# Designing a minibinder for a Pseudomonas diadenylate cyclase

The target is a diadenylate cyclase from an unclassified Pseudomonas, possibly one domain of the protein.

Target sequence: MKISMIDASIIKLLESISKNSGSSFTGLGIIFYRELNALPISALGDESLFQTKLPIVGEDAIAQTLMKISQKESDWHDGFHLIEYPAFKLTHICQYVAPSLDLFSEPYPGALPVGARHKSAMAMSKITFVECTALISSTNFIEIFSDGARNLTCRT

Starting binder: NERLEKLKENAREWARYLKRFPDAAGFAERLIRIIREADSAEELERALEEFMREYREWLARQQ

All structures and binding effects here are computed estimates that only experiments could confirm.

## Helix 1 and the binder's C-terminal end

Problem: What does Arg20His, in helix 1, do to the starting binder?

Solution: The variant comes out far behind in the prediction and cannot be placed reliably. Binder Arg20 forms a salt bridge with target Glu15, despite lying near the positive target Lys19. Shorter, mostly neutral histidine probably cannot sustain that bridge.

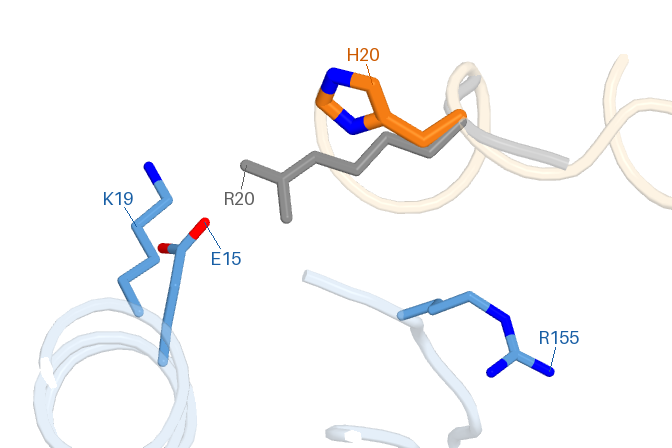
Arg20His is overlaid on the earlier pose near target Glu15, Lys19 and Arg155, with the old side chain gray, the new one orange and target residues blue. Here and below, any dashes link polar atoms that lie close in one sampled model; the description keeps to bonds found in a majority of the models.

Problem: How does Phe51Tyr/Leu59Ile, in helix 3, fare?

Solution: It is much less likely to bind, by the model. Binder residue 51 still touches target Met5. Ile59 keeps leucine's backbone hydrogen bond to target Arg150 and contact with Leu152, but no longer rests against Arg150 and Asn151. Binder Leu48 and Glu49 lose their contacts, while Asn10 gains target Asp7. Isoleucine's branching may fit poorly, though either replacement could be responsible.

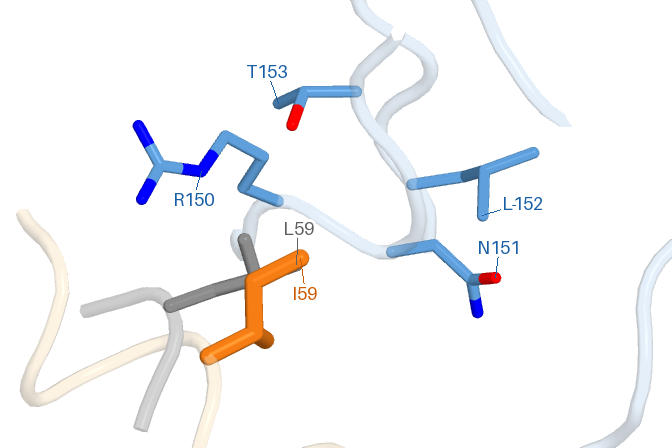
Leu59Ile is shown with target Arg150, Asn151, Leu152 and Thr153.

Problem: What follows from Asn10Asp/Gln63Ala, in helix 1 and at the C-terminus?

Solution: The pair is computed to be strongly unfavorable, leaving the binder's position uncertain. Binder Asn10 hydrogen-bonds to the backbone of target Ala8, whereas Gln63 only grazes target Leu112. Aspartate's negative charge near target Asp7 is a plausible, unisolated cause.

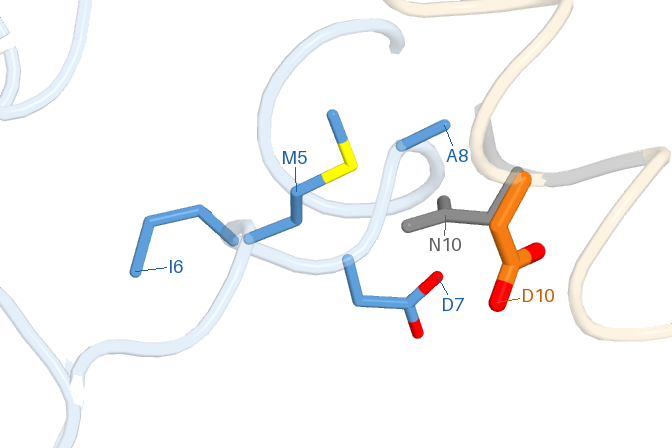
Asn10Asp is overlaid on the earlier pose beside target Met5, Ile6, Asp7 and Ala8.

Problem: How does Tyr55Phe/Ala60Trp, in helix 3, compare?

Solution: It is far inferior by the score, with no dependable binding arrangement. Binder Tyr55 lies against target Leu152, and Ala60 brushes target Tyr108. The lost hydroxyl, crowding by tryptophan, or both may be to blame.

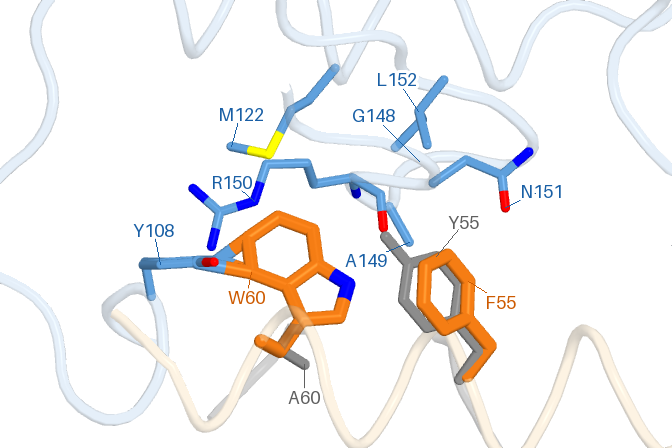
Tyr55Phe/Ala60Trp is shown with target residues including Tyr108, Arg150 and Leu152.

## Around target Met5 and the strand residues

Problem: What is the effect of Leu31Ile/Ala60Thr, in helices 2 and 3?

Solution: This variant comes out behind in the prediction. Binder Ile31 still meets target Met5, while Thr60 loses alanine's faint contact with target Tyr108. Binder Asn10 gains a hydrogen bond to the target Ile6 backbone, and Tyr17 reaches target Cys154. These contacts do not explain the decline.

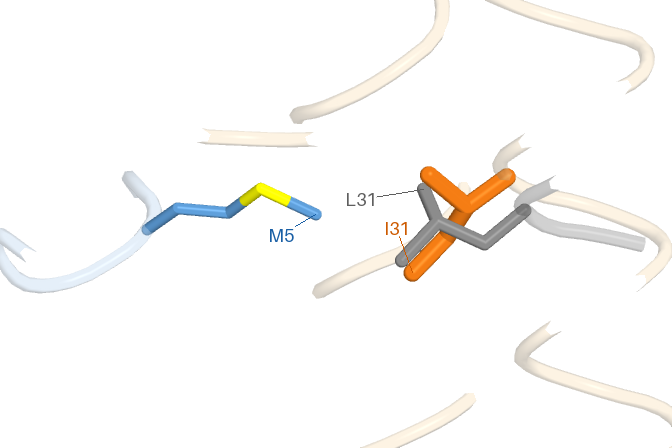
Leu31Ile is shown beside target Met5.

Problem: What happens with Leu31His/Arg56Leu, in the same helices?

Solution: Binding becomes much less likely, by the model, and no clear pose emerges. Histidine brings polarity to the binder's hydrophobic contact with target Met5. Binder Arg56 touches target Ile3 and Asn151 and hydrogen-bonds to the side chain and backbone of Ser146, bonds a leucine side chain cannot make. Either change could be costly.

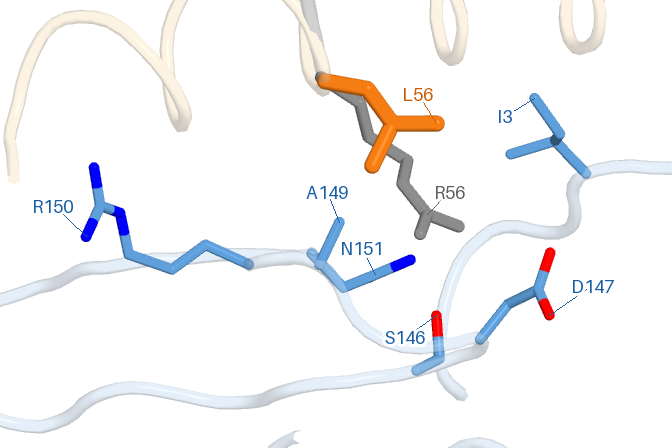
Arg56Leu is overlaid on the earlier pose near target residues including Ile3, Ser146 and Asn151.

Problem: How does Arg20Met/Leu59Ala, in helices 1 and 3, perform?

Solution: It falls far behind in the prediction, without a trustworthy pose. Methionine has no charge to pair with target Glu15, and alanine offers little of leucine's surface to target Arg150, Asn151 and Leu152. Both losses may contribute.

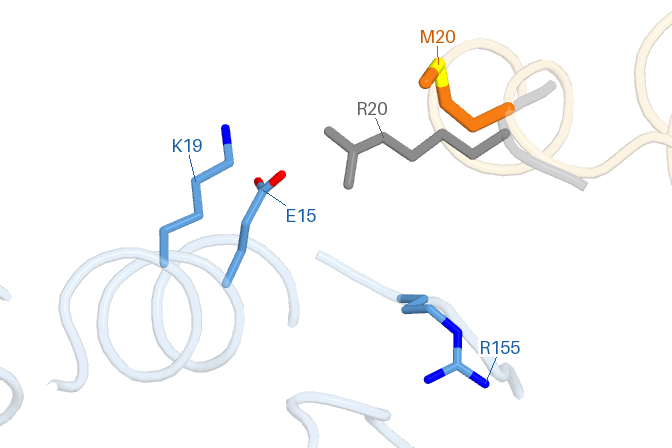
Arg20Met is overlaid on the earlier pose near target Glu15, Lys19 and Arg155.

Problem: What does Leu48Val/Glu54Asp, in helix 3, do?

Solution: The pair is computed to be favorable, and this variant replaces the starting binder as the working design. Binder Val48 retains the contact with target Met5, and residue 54 has no lasting target contact in either form.

Binder Glu49 leaves target Lys2, but the helix's far end engages a target loop. Binder Glu57 meets Tyr108, Ala60 makes a backbone-to-backbone hydrogen bond with Leu112, and Arg61 hydrogen-bonds to the Pro109 backbone. The shorter side chains may let the helix settle differently, though neither can be credited alone.

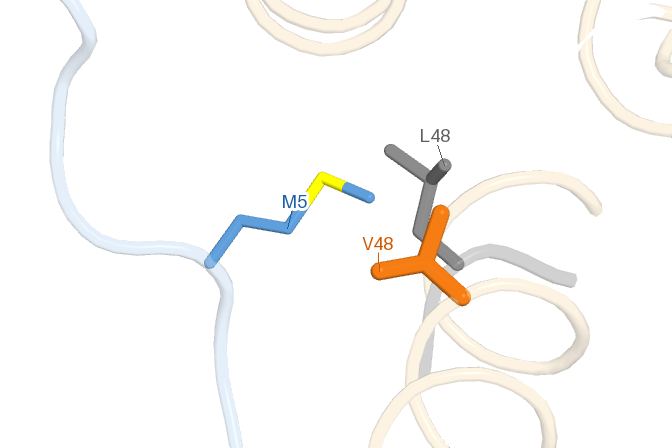
Leu48Val is shown beside target Met5.

Problem: How does Glu49Gln/Tyr55Gly, in helix 3, compare with the working design?

Solution: By the score it is far inferior, and its placement is unresolved. Binder Glu49 only skims target Met1 and Ile3. Glycine removes the ring lying against target Leu152 and tends to destabilize helices, making it the likelier culprit.

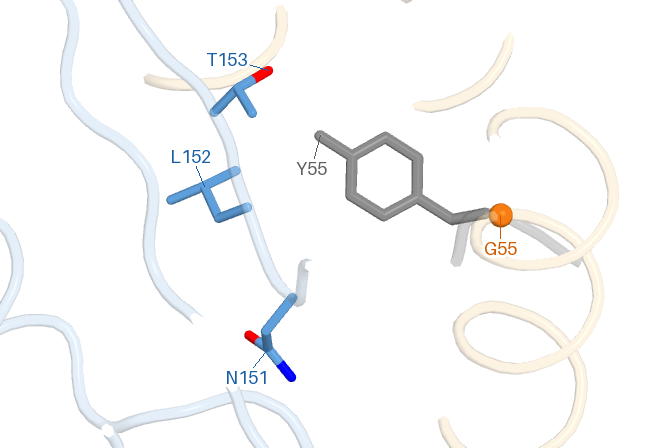
Tyr55Gly is overlaid on the earlier pose near target Asn151, Leu152 and Thr153.

## The target's Tyr108 loop and Glu15 helix

Problem: What results from Ala60Glu/Arg61Glu, at the end of helix 3?

Solution: The variant is less likely to bind, by the model. Binder Glu60 forms a salt bridge with target Arg150, and Arg56 gains a hydrogen bond to that residue's backbone. However, binder positions 57, 60 and 61 all release the target loop, Arg56 loses its bond to the target Ser146 side chain, and Leu59 leaves target Thr153. The new bridge apparently cannot repay these losses.

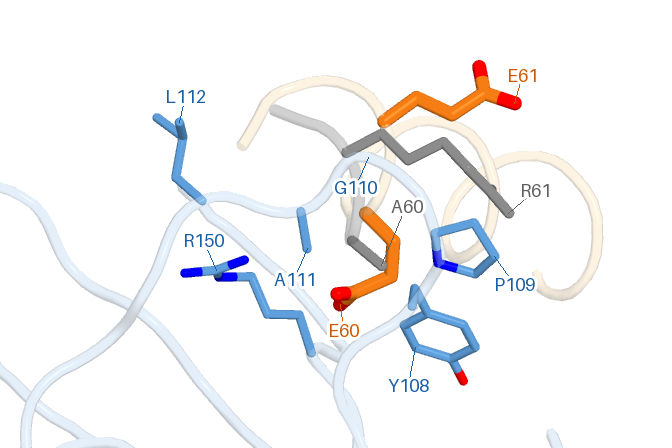
Ala60Glu/Arg61Glu is shown with target Tyr108 through Leu112 and Arg150.

Problem: What does Arg20Leu, in helix 1, do?

Solution: It is computed to be very unfavorable, with no reliable pose. Leucine suits a helix but cannot form a salt bridge with target Glu15, so the missing charge probably matters, as with histidine and methionine.

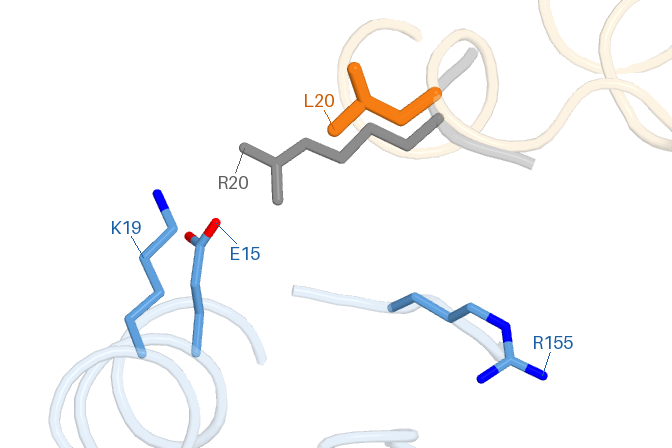
Arg20Leu is overlaid on the earlier pose near target Glu15, Lys19 and Arg155.

Problem: How does Glu49Asn/Arg56Tyr, in helix 3, fare?

Solution: The prediction puts it far behind and cannot settle its position. Binder Glu49 contributes little direct contact, whereas Arg56 hydrogen-bonds to target Ser146. A rigid tyrosine may be unable to reproduce those bonds, although its effect is not isolated.

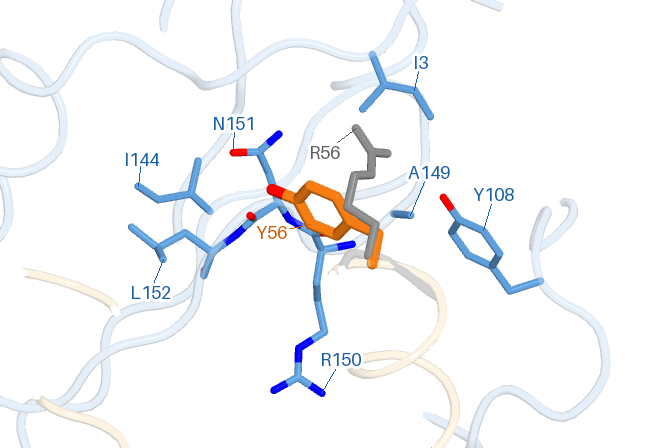
Arg56Tyr is overlaid on the earlier pose near target residues including Ile3, Arg150 and Asn151.

Problem: What is the effect of Tyr17Arg, in helix 1?

Solution: This variant comes out ahead in the prediction and becomes the working design. Arginine keeps tyrosine's contacts with target Ile11 and Cys154 and turns a hydrogen bond to Glu15 into a salt bridge. Its long aliphatic stem and charged tip seem to suit this mixed surface. Binder Asn10 also gains target Asp7, Phe21 meets target Cys154, and Arg20 hydrogen-bonds to the target Arg155 backbone.

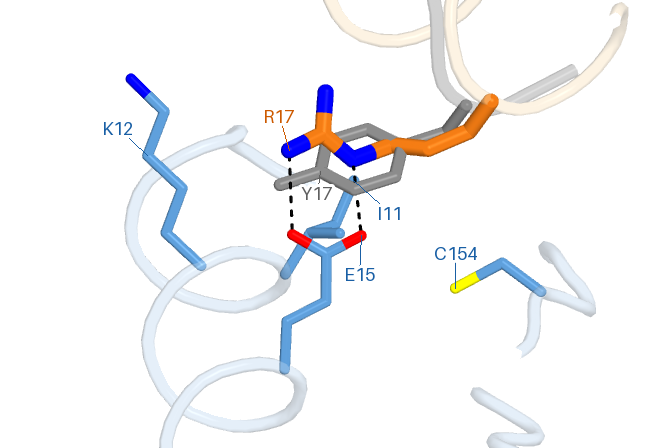
Tyr17Arg is shown with target Ile11, Lys12, Glu15 and Cys154.

Problem: With Arg17 in the binder, how does Arg20Leu perform?

Solution: It is again far inferior by the score, and no convincing pose appears. Leucine can supply neither the bridge to target Glu15 nor arginine's hydrogen bond to the target Arg155 backbone. Binder Arg17 apparently cannot stand in for Arg20.

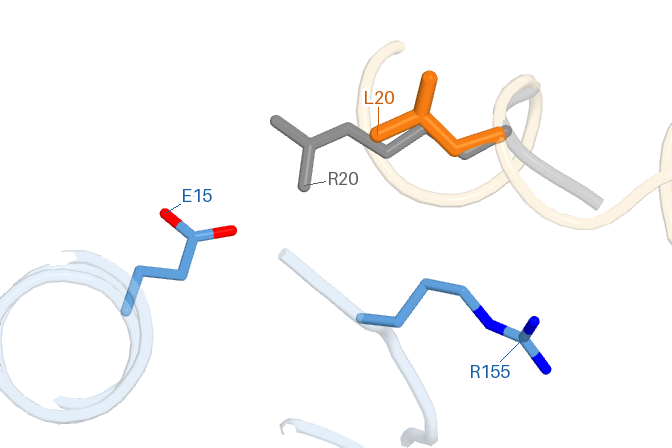
Arg20Leu is overlaid on the earlier pose near target Glu15 and Arg155.

## The target's N-terminal stretch

Problem: What happens with Trp14Tyr, in helix 1?

Solution: The model finds binding far less likely and the pose uncertain. Binder Trp14 nestles among target Met5, Ile6, Ile11, Asn151 and Leu152 and hydrogen-bonds to the Ile6 backbone. Tyrosine's smaller ring and differently placed donor probably cannot do both jobs.

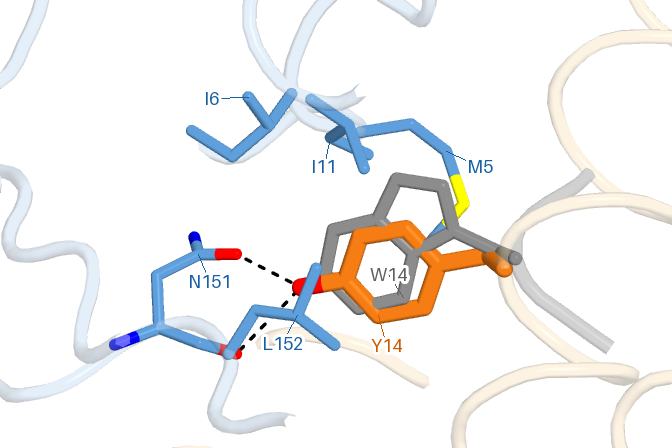
Trp14Tyr is shown with target Met5, Ile6, Ile11, Asn151 and Leu152.

Problem: How does Glu13Val, in helix 1, compare?

Solution: It comes out far behind in the prediction, with no well-defined placement. Binder Glu13 lies against target Ala8 and Lys12 and forms a salt bridge with the lysine. Valine lacks the charge and reach and suits helices less well, any of which may hurt.

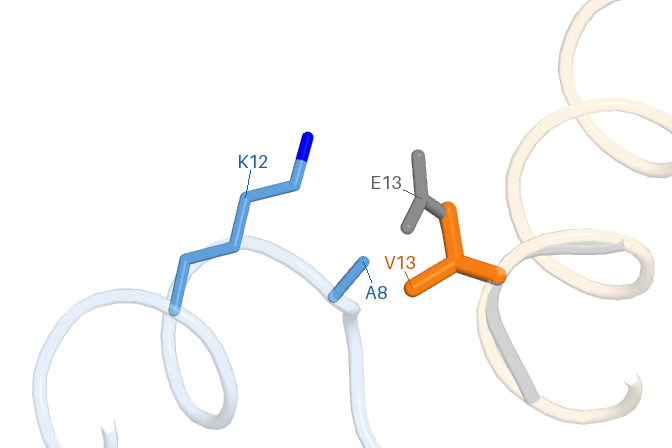
Glu13Val is overlaid on the earlier pose near target Ala8 and Lys12.

Problem: What does Val48Tyr, in helix 3, do?

Solution: The replacement is computed to be strongly unfavorable, and the binder cannot be positioned with confidence. Valine and leucine both fit against target Met5, so tyrosine's bulky, polar-tipped ring probably crowds the site.

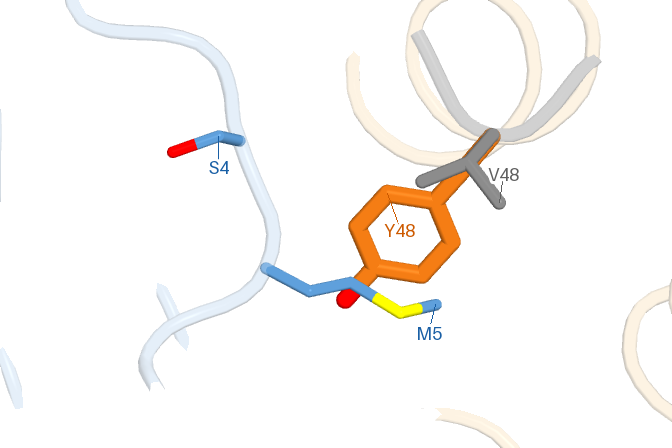
Val48Tyr is overlaid on the earlier pose near target Ser4 and Met5.

## What this target wants

The best design carries Tyr17Arg/Leu48Val/Glu54Asp. It comes out far ahead of the starting binder in the prediction, with a confidently modelled interface.

Final binder: NERLEKLKENAREWARRLKRFPDAAGFAERLIRIIREADSAEELERAVEEFMRDYREWLARQQ

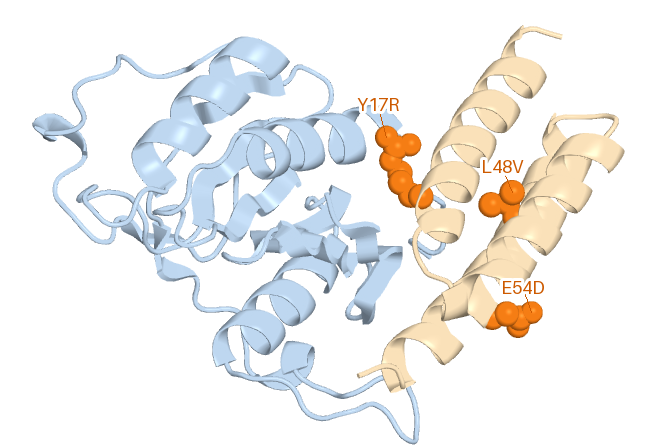
The final complex shows the target in pale blue, the binder in pale orange and side chains changed from the start as orange spheres.

The predictions favor a hydrophobic center, with binder Trp14, Leu31, Val48, Phe51 and Met52 around target Met5, and binder Tyr55 and Leu59 against target Leu152. Position 14 seems to need tryptophan's breadth and hydrogen-bond donor, and position 48 a modest aliphatic side chain.

Along helix 1, they favor complementary charges: binder Arg17 and Arg20 for target Glu15, and binder Glu13 for target Lys12. Along helix 3, they favor Arg56 bonding to target Ser146, and Glu57, a small Ala60 and Arg61 against the target's Tyr108 loop, though support for these comes from paired replacements.

By the model, the changes to avoid are removing the charge at binder position 13 or 20, putting tyrosine at 14 or 48, and trading the loop contacts for a salt bridge to target Arg150.